# Side-chain changes in a minibinder for 30S ribosomal protein S3

The binder covers one long face of a helix in the target, a sequence designated 30S ribosomal protein S3. This face begins with mostly small and aliphatic side chains, passes through a middle stretch rich in aromatic rings, and ends at a tryptophan flanked by charged residues. The binder is a 74-residue minibinder with two helices joined by a loop.

Target sequence: MDYFIIVAVTVAGLYFHWWLYVRIKRWMDRDLALSLAGQDEQKKTYMLQQLARAQEQGVKRRDLPQWLKTAAAGYPDTKAPDARASSSPLAGGS

Starting binder sequence: PSEEEKKAMIKLTKKIMALQIAFHFFISKLLIDYIKNAPPDKLEEAKAALKLEREFLKSNAEIYLLIIEIIKNN

Predicted structure:
Amino acid sequence: MDYFIIVAVTVAGLYFHWWLYVRIKRWMDRDLALSLAGQDEQKKTYMLQQLARAQEQGVKRRDLPQWLKTAAAGYPDTKAPDARASSSPLAGGS
Amino acid sequence: PSEEEKKAMIKLTKKIMALQIAFHFFISKLLIDYIKNAPPDKLEEAKAALKLEREFLKSNAEIYLLIIEIIKNN
Repeated sequence: MDYFIIVAVTVAGLYFHWWLYVRIKRWMDRDLALSLAGQDEQKKTYMLQQLARAQEQGVKRRDLPQWLKTAAAGYPDTKAPDARASSSPLAGGS
Repeated sequence: PSEEEKKAMIKLTKKIMALQIAFHFFISKLLIDYIKNAPPDKLEEAKAALKLEREFLKSNAEIYLLIIEIIKNN
């Protein structure tokens, strides 16, 4: 019996557990980002985009809640659909 | 392979199996805790992952036990 079979089974098992662990953590991160968006569907999309940026920047898990809270505070200035901004300038412009 | 070599391989295989079992319990606990507070859109997926984890534990343990039997018989 070669060591190869034991190593192959062990690597497959460790890879499966690591993959599943990472997947669960991604679910937790997603839930956190969406919790900060409340019921605003557009803010949900924005918050998922900000989560992706945090992950690309390598933001540590310890710092992720504050990073996302900061991103959430910036939302109204960057991406809100603005029915008020689309209101007629004629009504407001005199 | 020598009898001492066989004994060493069996001992190593048992230690590896114990480590894999510990990982299974750790991941199962994490999944159970997540399921308690999971949003509806993730609840079904989390339950499926827990079922998969438990089935993988069973299959993985059976494979290591089979490897031990093969080593003993060679």

In the starting design, the binder's first helix runs along target T10, L14, Y21 and I24. Its loop lies near target D31, and its second helix returns past target W27, F16 and V9. All structures and outcomes here are computational predictions, untested by experiment. Each variant is compared with the baseline, meaning the best design up to that point.

## K to E at position 42 and A to K at position 46

The first variant changes K to E at position 42 and A to K at position 46, and predicted binding is greatly reduced. Both positions lie in the second helix. In the baseline, binder K42 rests against target W27 and R30, close to the arginine's positive charge, while binder A46 just grazes W27.

The variant cannot be placed reliably on the target, so there are no new contacts to compare. Glutamate should suit a neighbouring arginine, which casts suspicion on the long, charged lysine at position 46, but the two effects cannot be separated. The starting design remains the baseline.

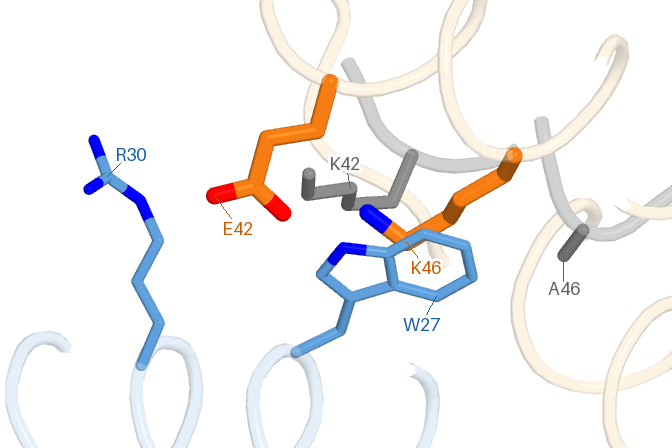
K to E at position 42 and A to K at position 46, with old side chains in gray, new ones in orange, and target W27 and R30 in blue. Each close-up shows one of several predicted models, with close polar atoms joined by dashes; the text follows the consensus of the predictions, so the two can differ.

## Q to N at position 20 and L to S at position 57

Changing Q to N at position 20 and L to S at position 57 is predicted to strengthen binding. In the first helix, binder Q20 lies against target G13, whereas the shorter asparagine only brushes T10 and G13. In the second helix, binder L57 has no lasting contact, but serine forms a hydrogen bond to target H17.

Elsewhere, binder E53 gains contact with target L20 and binder N60 bonds to the backbone of target V9, while binder M9 leaves target M1. The new hydrogen bonds may account for the gain, although neither change is tested alone. Both are carried forward.

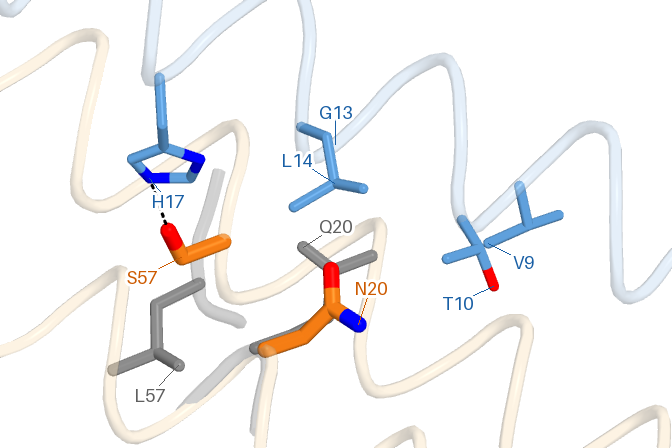
Q to N at position 20 and L to S at position 57, with target V9, T10, G13, L14 and H17.

## Y to F at position 64

With Y to F at position 64, predicted binding is essentially unchanged. This second-helix tyrosine touches target V9 and forms a hydrogen bond to T10. Phenylalanine lacks the hydroxyl needed for that bond but lies against both residues, and binder E53 loses contact with target L20. The ring appears to matter more than its hydroxyl. The baseline keeps tyrosine.

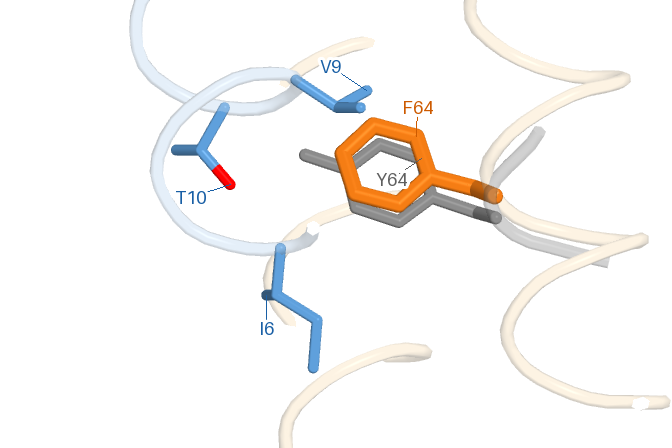
Y to F at position 64, beside target I6, V9 and T10.

## N to Y at position 20 and D to A at position 41

This variant combines N to Y at position 20 with D to A at position 41, and the modelled interaction gets much weaker. Where asparagine makes only light contact, tyrosine presses on target T10, G13 and L14 and forms hydrogen bonds to the backbone of T10 and L14. At the start of the second helix, alanine gives up the faint contact between binder D41 and target R30.

Binder I16 also loses target T10, and binder N60 loses its bond to target V9. A bulky ring facing the target's backbone may gain contacts at its neighbours' expense, though removing the aspartate could contribute too. Neither change is kept.

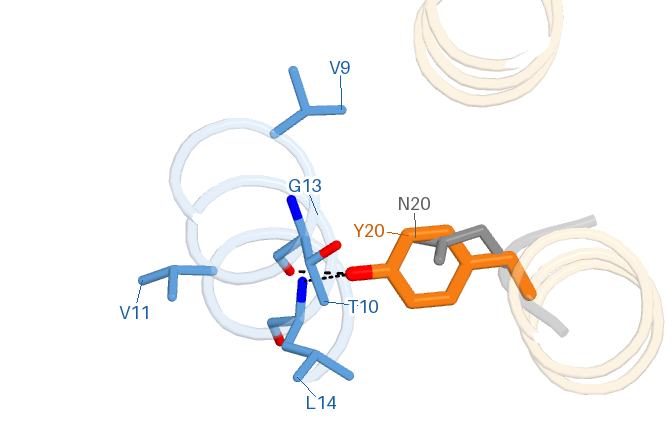
N to Y at position 20, facing target T10, G13 and L14.

## K to M at position 42

Predicted binding is improved by changing K to M at position 42. The lysine touches target W27 but holds a positive charge near target R30. Methionine is similarly long and flexible, carries no charge, and settles against both residues. The gain comes despite the loss of the bond from binder N60 to target V9.

The likely explanation is relief of repulsion together with good nonpolar packing. The earlier glutamate also removes the positive charge, but it is much more polar and comes paired with a change at position 46. M42 joins the baseline.

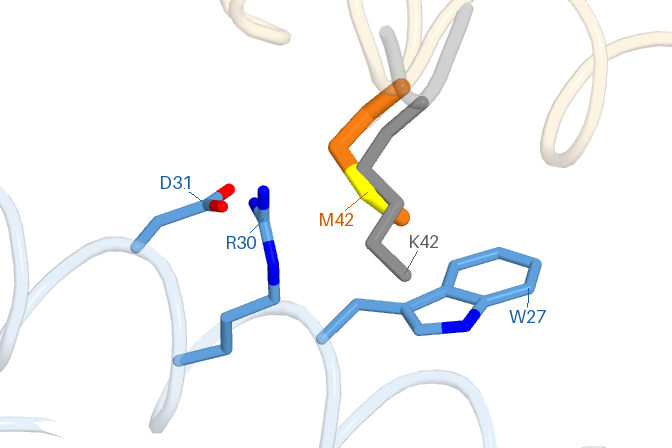
K to M at position 42, near target W27, R30 and D31.

## E to T at position 53

A change of E to T at position 53 leaves the modelled interaction about as strong as before. The glutamate, midway along the second helix, forms a hydrogen bond to target H17 and touches H17 and L20. Threonine instead contacts target F16 and L20. Binder H24 takes over the packing and hydrogen bonding at H17, and binder N60 regains its bond to target V9, which may offset the loss. E53 stays.

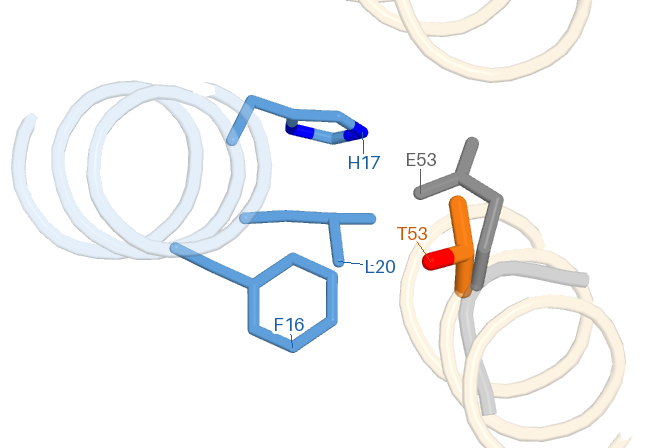
E to T at position 53, with target F16, H17 and L20.

## F to I at position 23

The variant with F to I at position 23 is level with the baseline by the score. From the first helix, phenylalanine spans target L14 and H17, while the smaller isoleucine reaches only H17. An aromatic ring seems dispensable here, but the change brings no advantage and is not adopted.

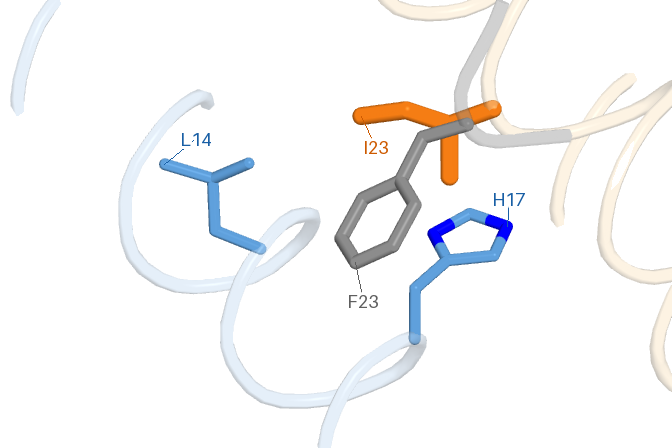
F to I at position 23, beside target L14 and H17.

## L to M at position 30

Changing L to M at position 30 has little effect on predicted binding. Both side chains reach from the first helix to target Y21 and I24, with leucine also touching M28 and methionine K25. This patch apparently accepts either hydrophobic shape. The baseline retains leucine.

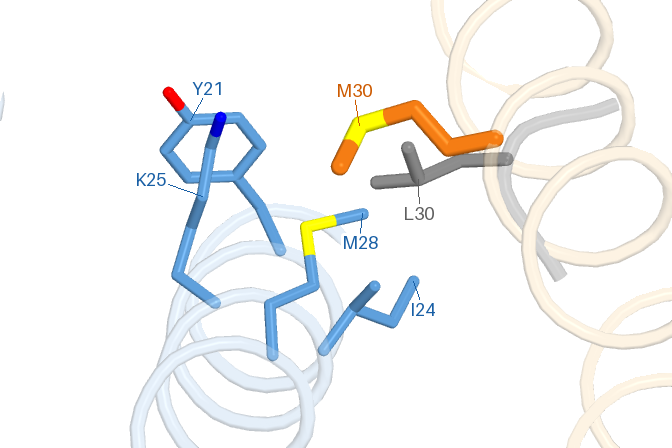
L to M at position 30, with target Y21, I24, K25 and M28.

## I to W at position 27

The change of I to W at position 27 is predicted to weaken binding sharply. This first-helix isoleucine sits at the centre of the interface, among target H17, L20 and Y21. Tryptophan keeps those partners and adds target I24, while binder H24 and L31 gain contacts with target H17 and L20, respectively.

However, binder M9, I16 and F26 lose their respective contacts with target Y3, T10 and Y21. The pattern suggests that the large ring acts as a wedge, displacing other parts of the first helix. Isoleucine is retained.

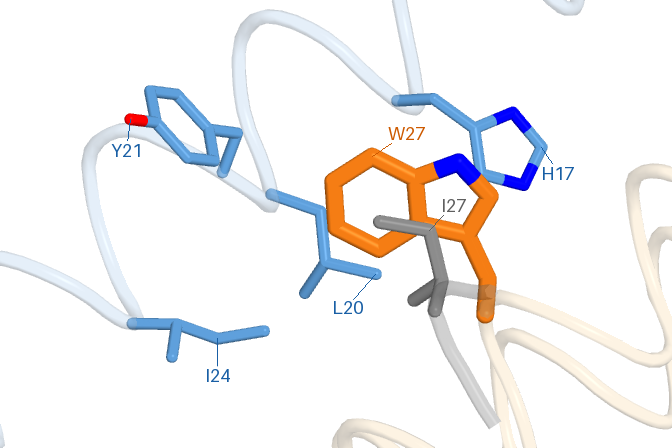
I to W at position 27, among target H17, L20, Y21 and I24.

## L to I at position 12 and E to K at position 45

When L to I at position 12 accompanies E to K at position 45, predicted binding is about the same. Neither side chain at position 12, in the first helix, contacts the target consistently. Binder E45, in the second, makes a salt bridge with target R23 and a hydrogen bond to W27. Lysine loses both but still lies against W27, which binder L31 and A46 no longer reach. The contacts do not explain why these losses cost so little. Neither change is carried forward.

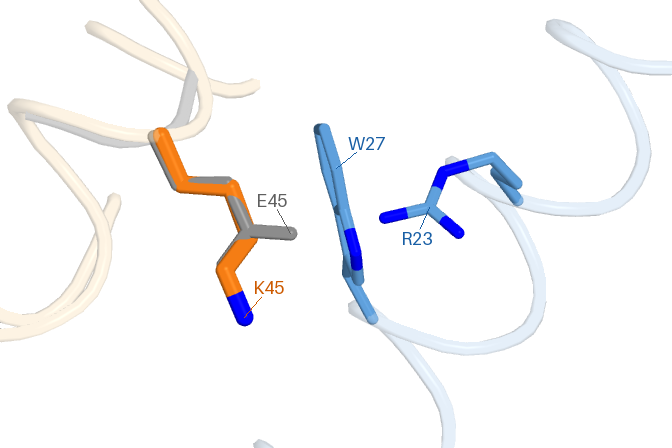
E to K at position 45, near target R23 and W27.

## I to G at position 16

With I to G at position 16, the modelled interaction gets stronger. Isoleucine in the first helix rests on target T10, which glycine scarcely reaches. Its neighbours, however, gain contacts: binder L12 with target I6, binder L19 with target L14, and binder N20 with target G13. Binder I67 meanwhile loses target I6.

Glycine usually destabilizes a helix, but removing the side chain here probably lets the first helix settle closer to the target. G16 becomes part of the baseline.

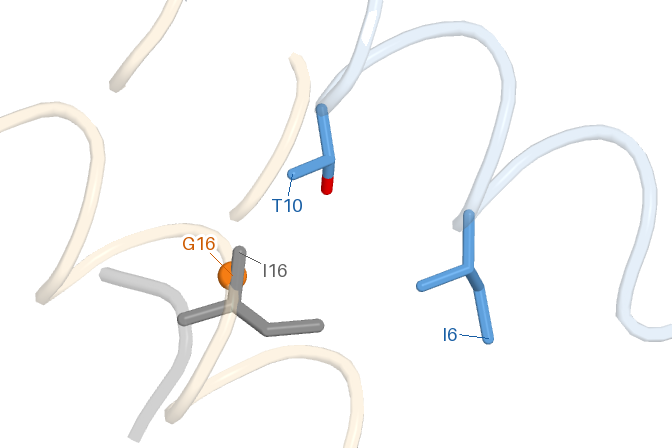
I to G at position 16, opposite target I6 and T10.

## Y to F at position 64 alongside G16 and M42

Repeating Y to F at position 64 on the current baseline again leaves predicted binding essentially unchanged. Tyrosine now forms hydrogen bonds to both the side chain and the backbone of target T10. Phenylalanine gives these up but preserves the packing on V9 and T10, and binder E53 gains contact with target F16. The hydroxyl again appears optional, and Y64 stays.

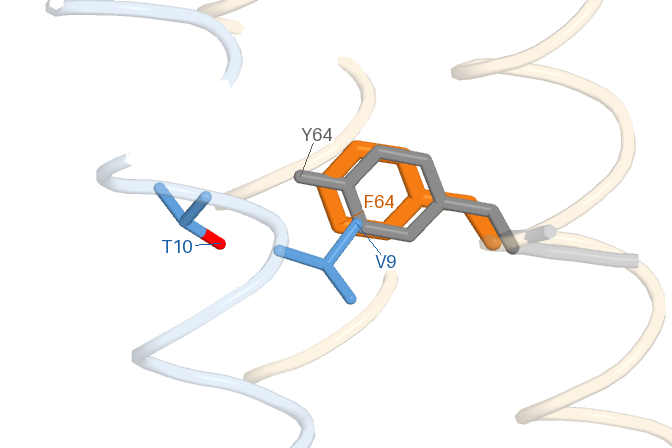
Y to F at position 64, against target V9 and T10.

## M to W at position 9

Changing M to W at position 9 yields a variant neither superior nor inferior by the score. Methionine, early in the first helix, touches target D2 and Y3. Tryptophan touches target Y3 and I6, while binder L12 loses Y3. This end of the interface seems to have room for a large ring, which merely trades contacts. The change is set aside.

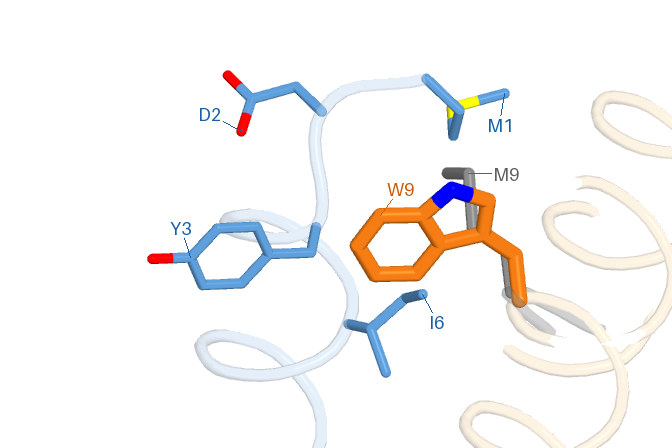
M to W at position 9, with target M1, D2, Y3 and I6.

## I to W at position 71

After a change of I to W at position 71, the modelled interaction holds steady. Isoleucine, near the end of the second helix, only skims target I6. Tryptophan reaches target D2, and binder I67 recovers contact with I6. These peripheral contacts appear to add little, so the baseline keeps isoleucine.

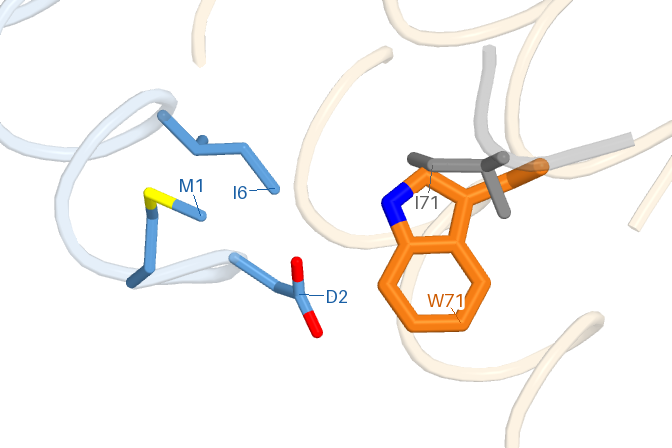
I to W at position 71, near target M1, D2 and I6.

## A to I at position 46 and I to W at position 71

Pairing A to I at position 46 with I to W at position 71 reduces predicted binding. The tryptophan again reaches target D2. Binder A46 fits against target W27, yet the larger isoleucine hardly contacts it. Binder L31 also loses W27, and binder E45 loses its bonds to target R23 and W27. New contacts from binder L30, L52 and I67 to target M28, W19 and I6, respectively, evidently do not compensate.

Because the change at position 71 is neutral alone on this baseline, the loss points to position 46. A branched side chain probably disturbs the close fit around target W27, which would also agree with the earlier lysine variant. Neither change is kept.

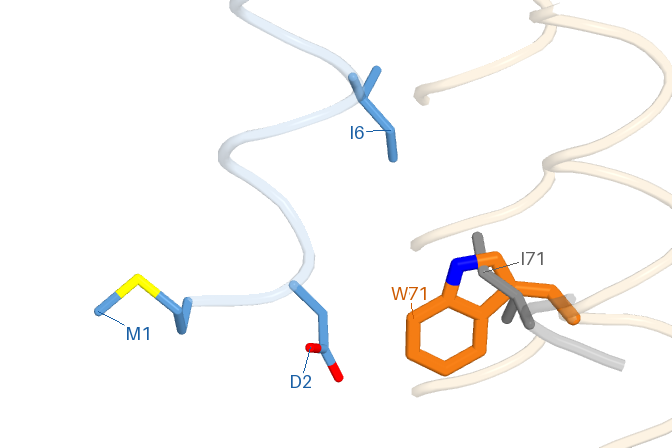
I to W at position 71 in the paired variant, with target M1, D2 and I6.

## A to G at position 49

Predicted binding hardly moves with A to G at position 49. This second-helix alanine touches target W27, whereas glycine only grazes target L20. Binder L52 gains target W19 as binder E53 loses L20, so the small shifts may cancel. Alanine remains.

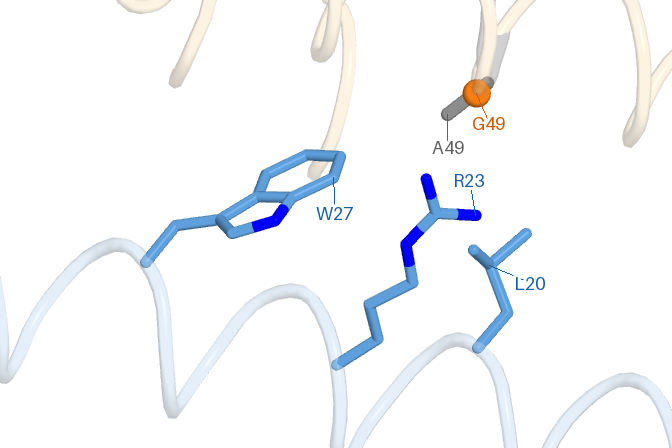
A to G at position 49, with target L20, R23 and W27.

## L to V at position 12

The variant with L to V at position 12 roughly matches the baseline by the score. Leucine contacts target Y3 and I6, while the shorter valine keeps only Y3, and binder E53 gains target F16. The reach to I6 does not seem essential by itself. Leucine stays.

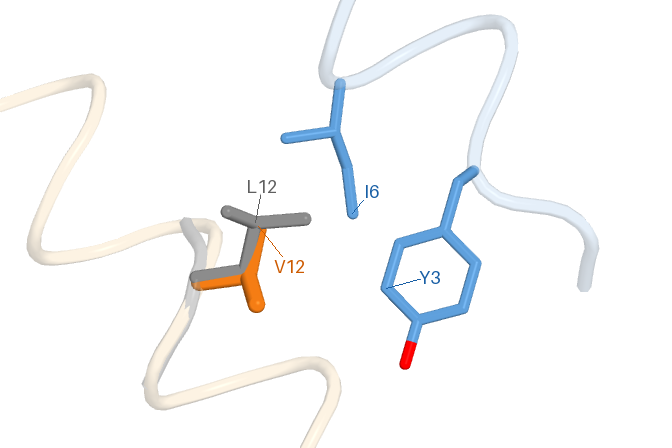
L to V at position 12, beside target Y3 and I6.

## The final design and what the target favors

The best design carries I to G at position 16, Q to N at position 20, K to M at position 42 and L to S at position 57. It is far superior to the start by the score, and its interface is predicted with confidence.

Final binder sequence: PSEEEKKAMIKLTKKGMALNIAFHFFISKLLIDYIKNAPPDMLEEAKAALKLEREFSKSNAEIYLLIIEIIKNN

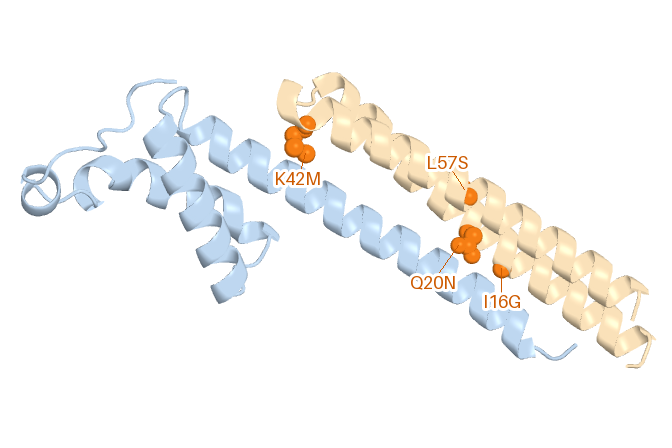
The whole final complex, with the target in pale blue, the binder in pale orange, and side chains that differ from the start as orange spheres.

The predictions favor a long, closely fitted, mostly hydrophobic interface. Binder F23, F26, I27, L30 and L31 cover the target from L14 to W27, while binder L52, F56, I63 and Y64 cover it from V9 to H17. These positions suit nonpolar or aromatic side chains, with modest substitutions tolerated at 23, 30 and 64. Around target W27, binder Y34 and E45 supply packing and polar bonds, although the charge at 45 appears dispensable. Here the predictions prefer an uncharged, flexible side chain at position 42 and a small one at 46.

Opposite target T10 and G13, compact residues are favored: glycine at binder position 16, and asparagine at 20 in combination with serine at 57. The features to avoid are a large ring at position 27, a positive charge at 42, and probably bulk at 20 and 46. Tryptophan at the peripheral positions 9 and 71 brings no predicted gain. On this target, a side chain is best judged by how well it lets the rest of its helix fit, as well as by the contacts it makes itself.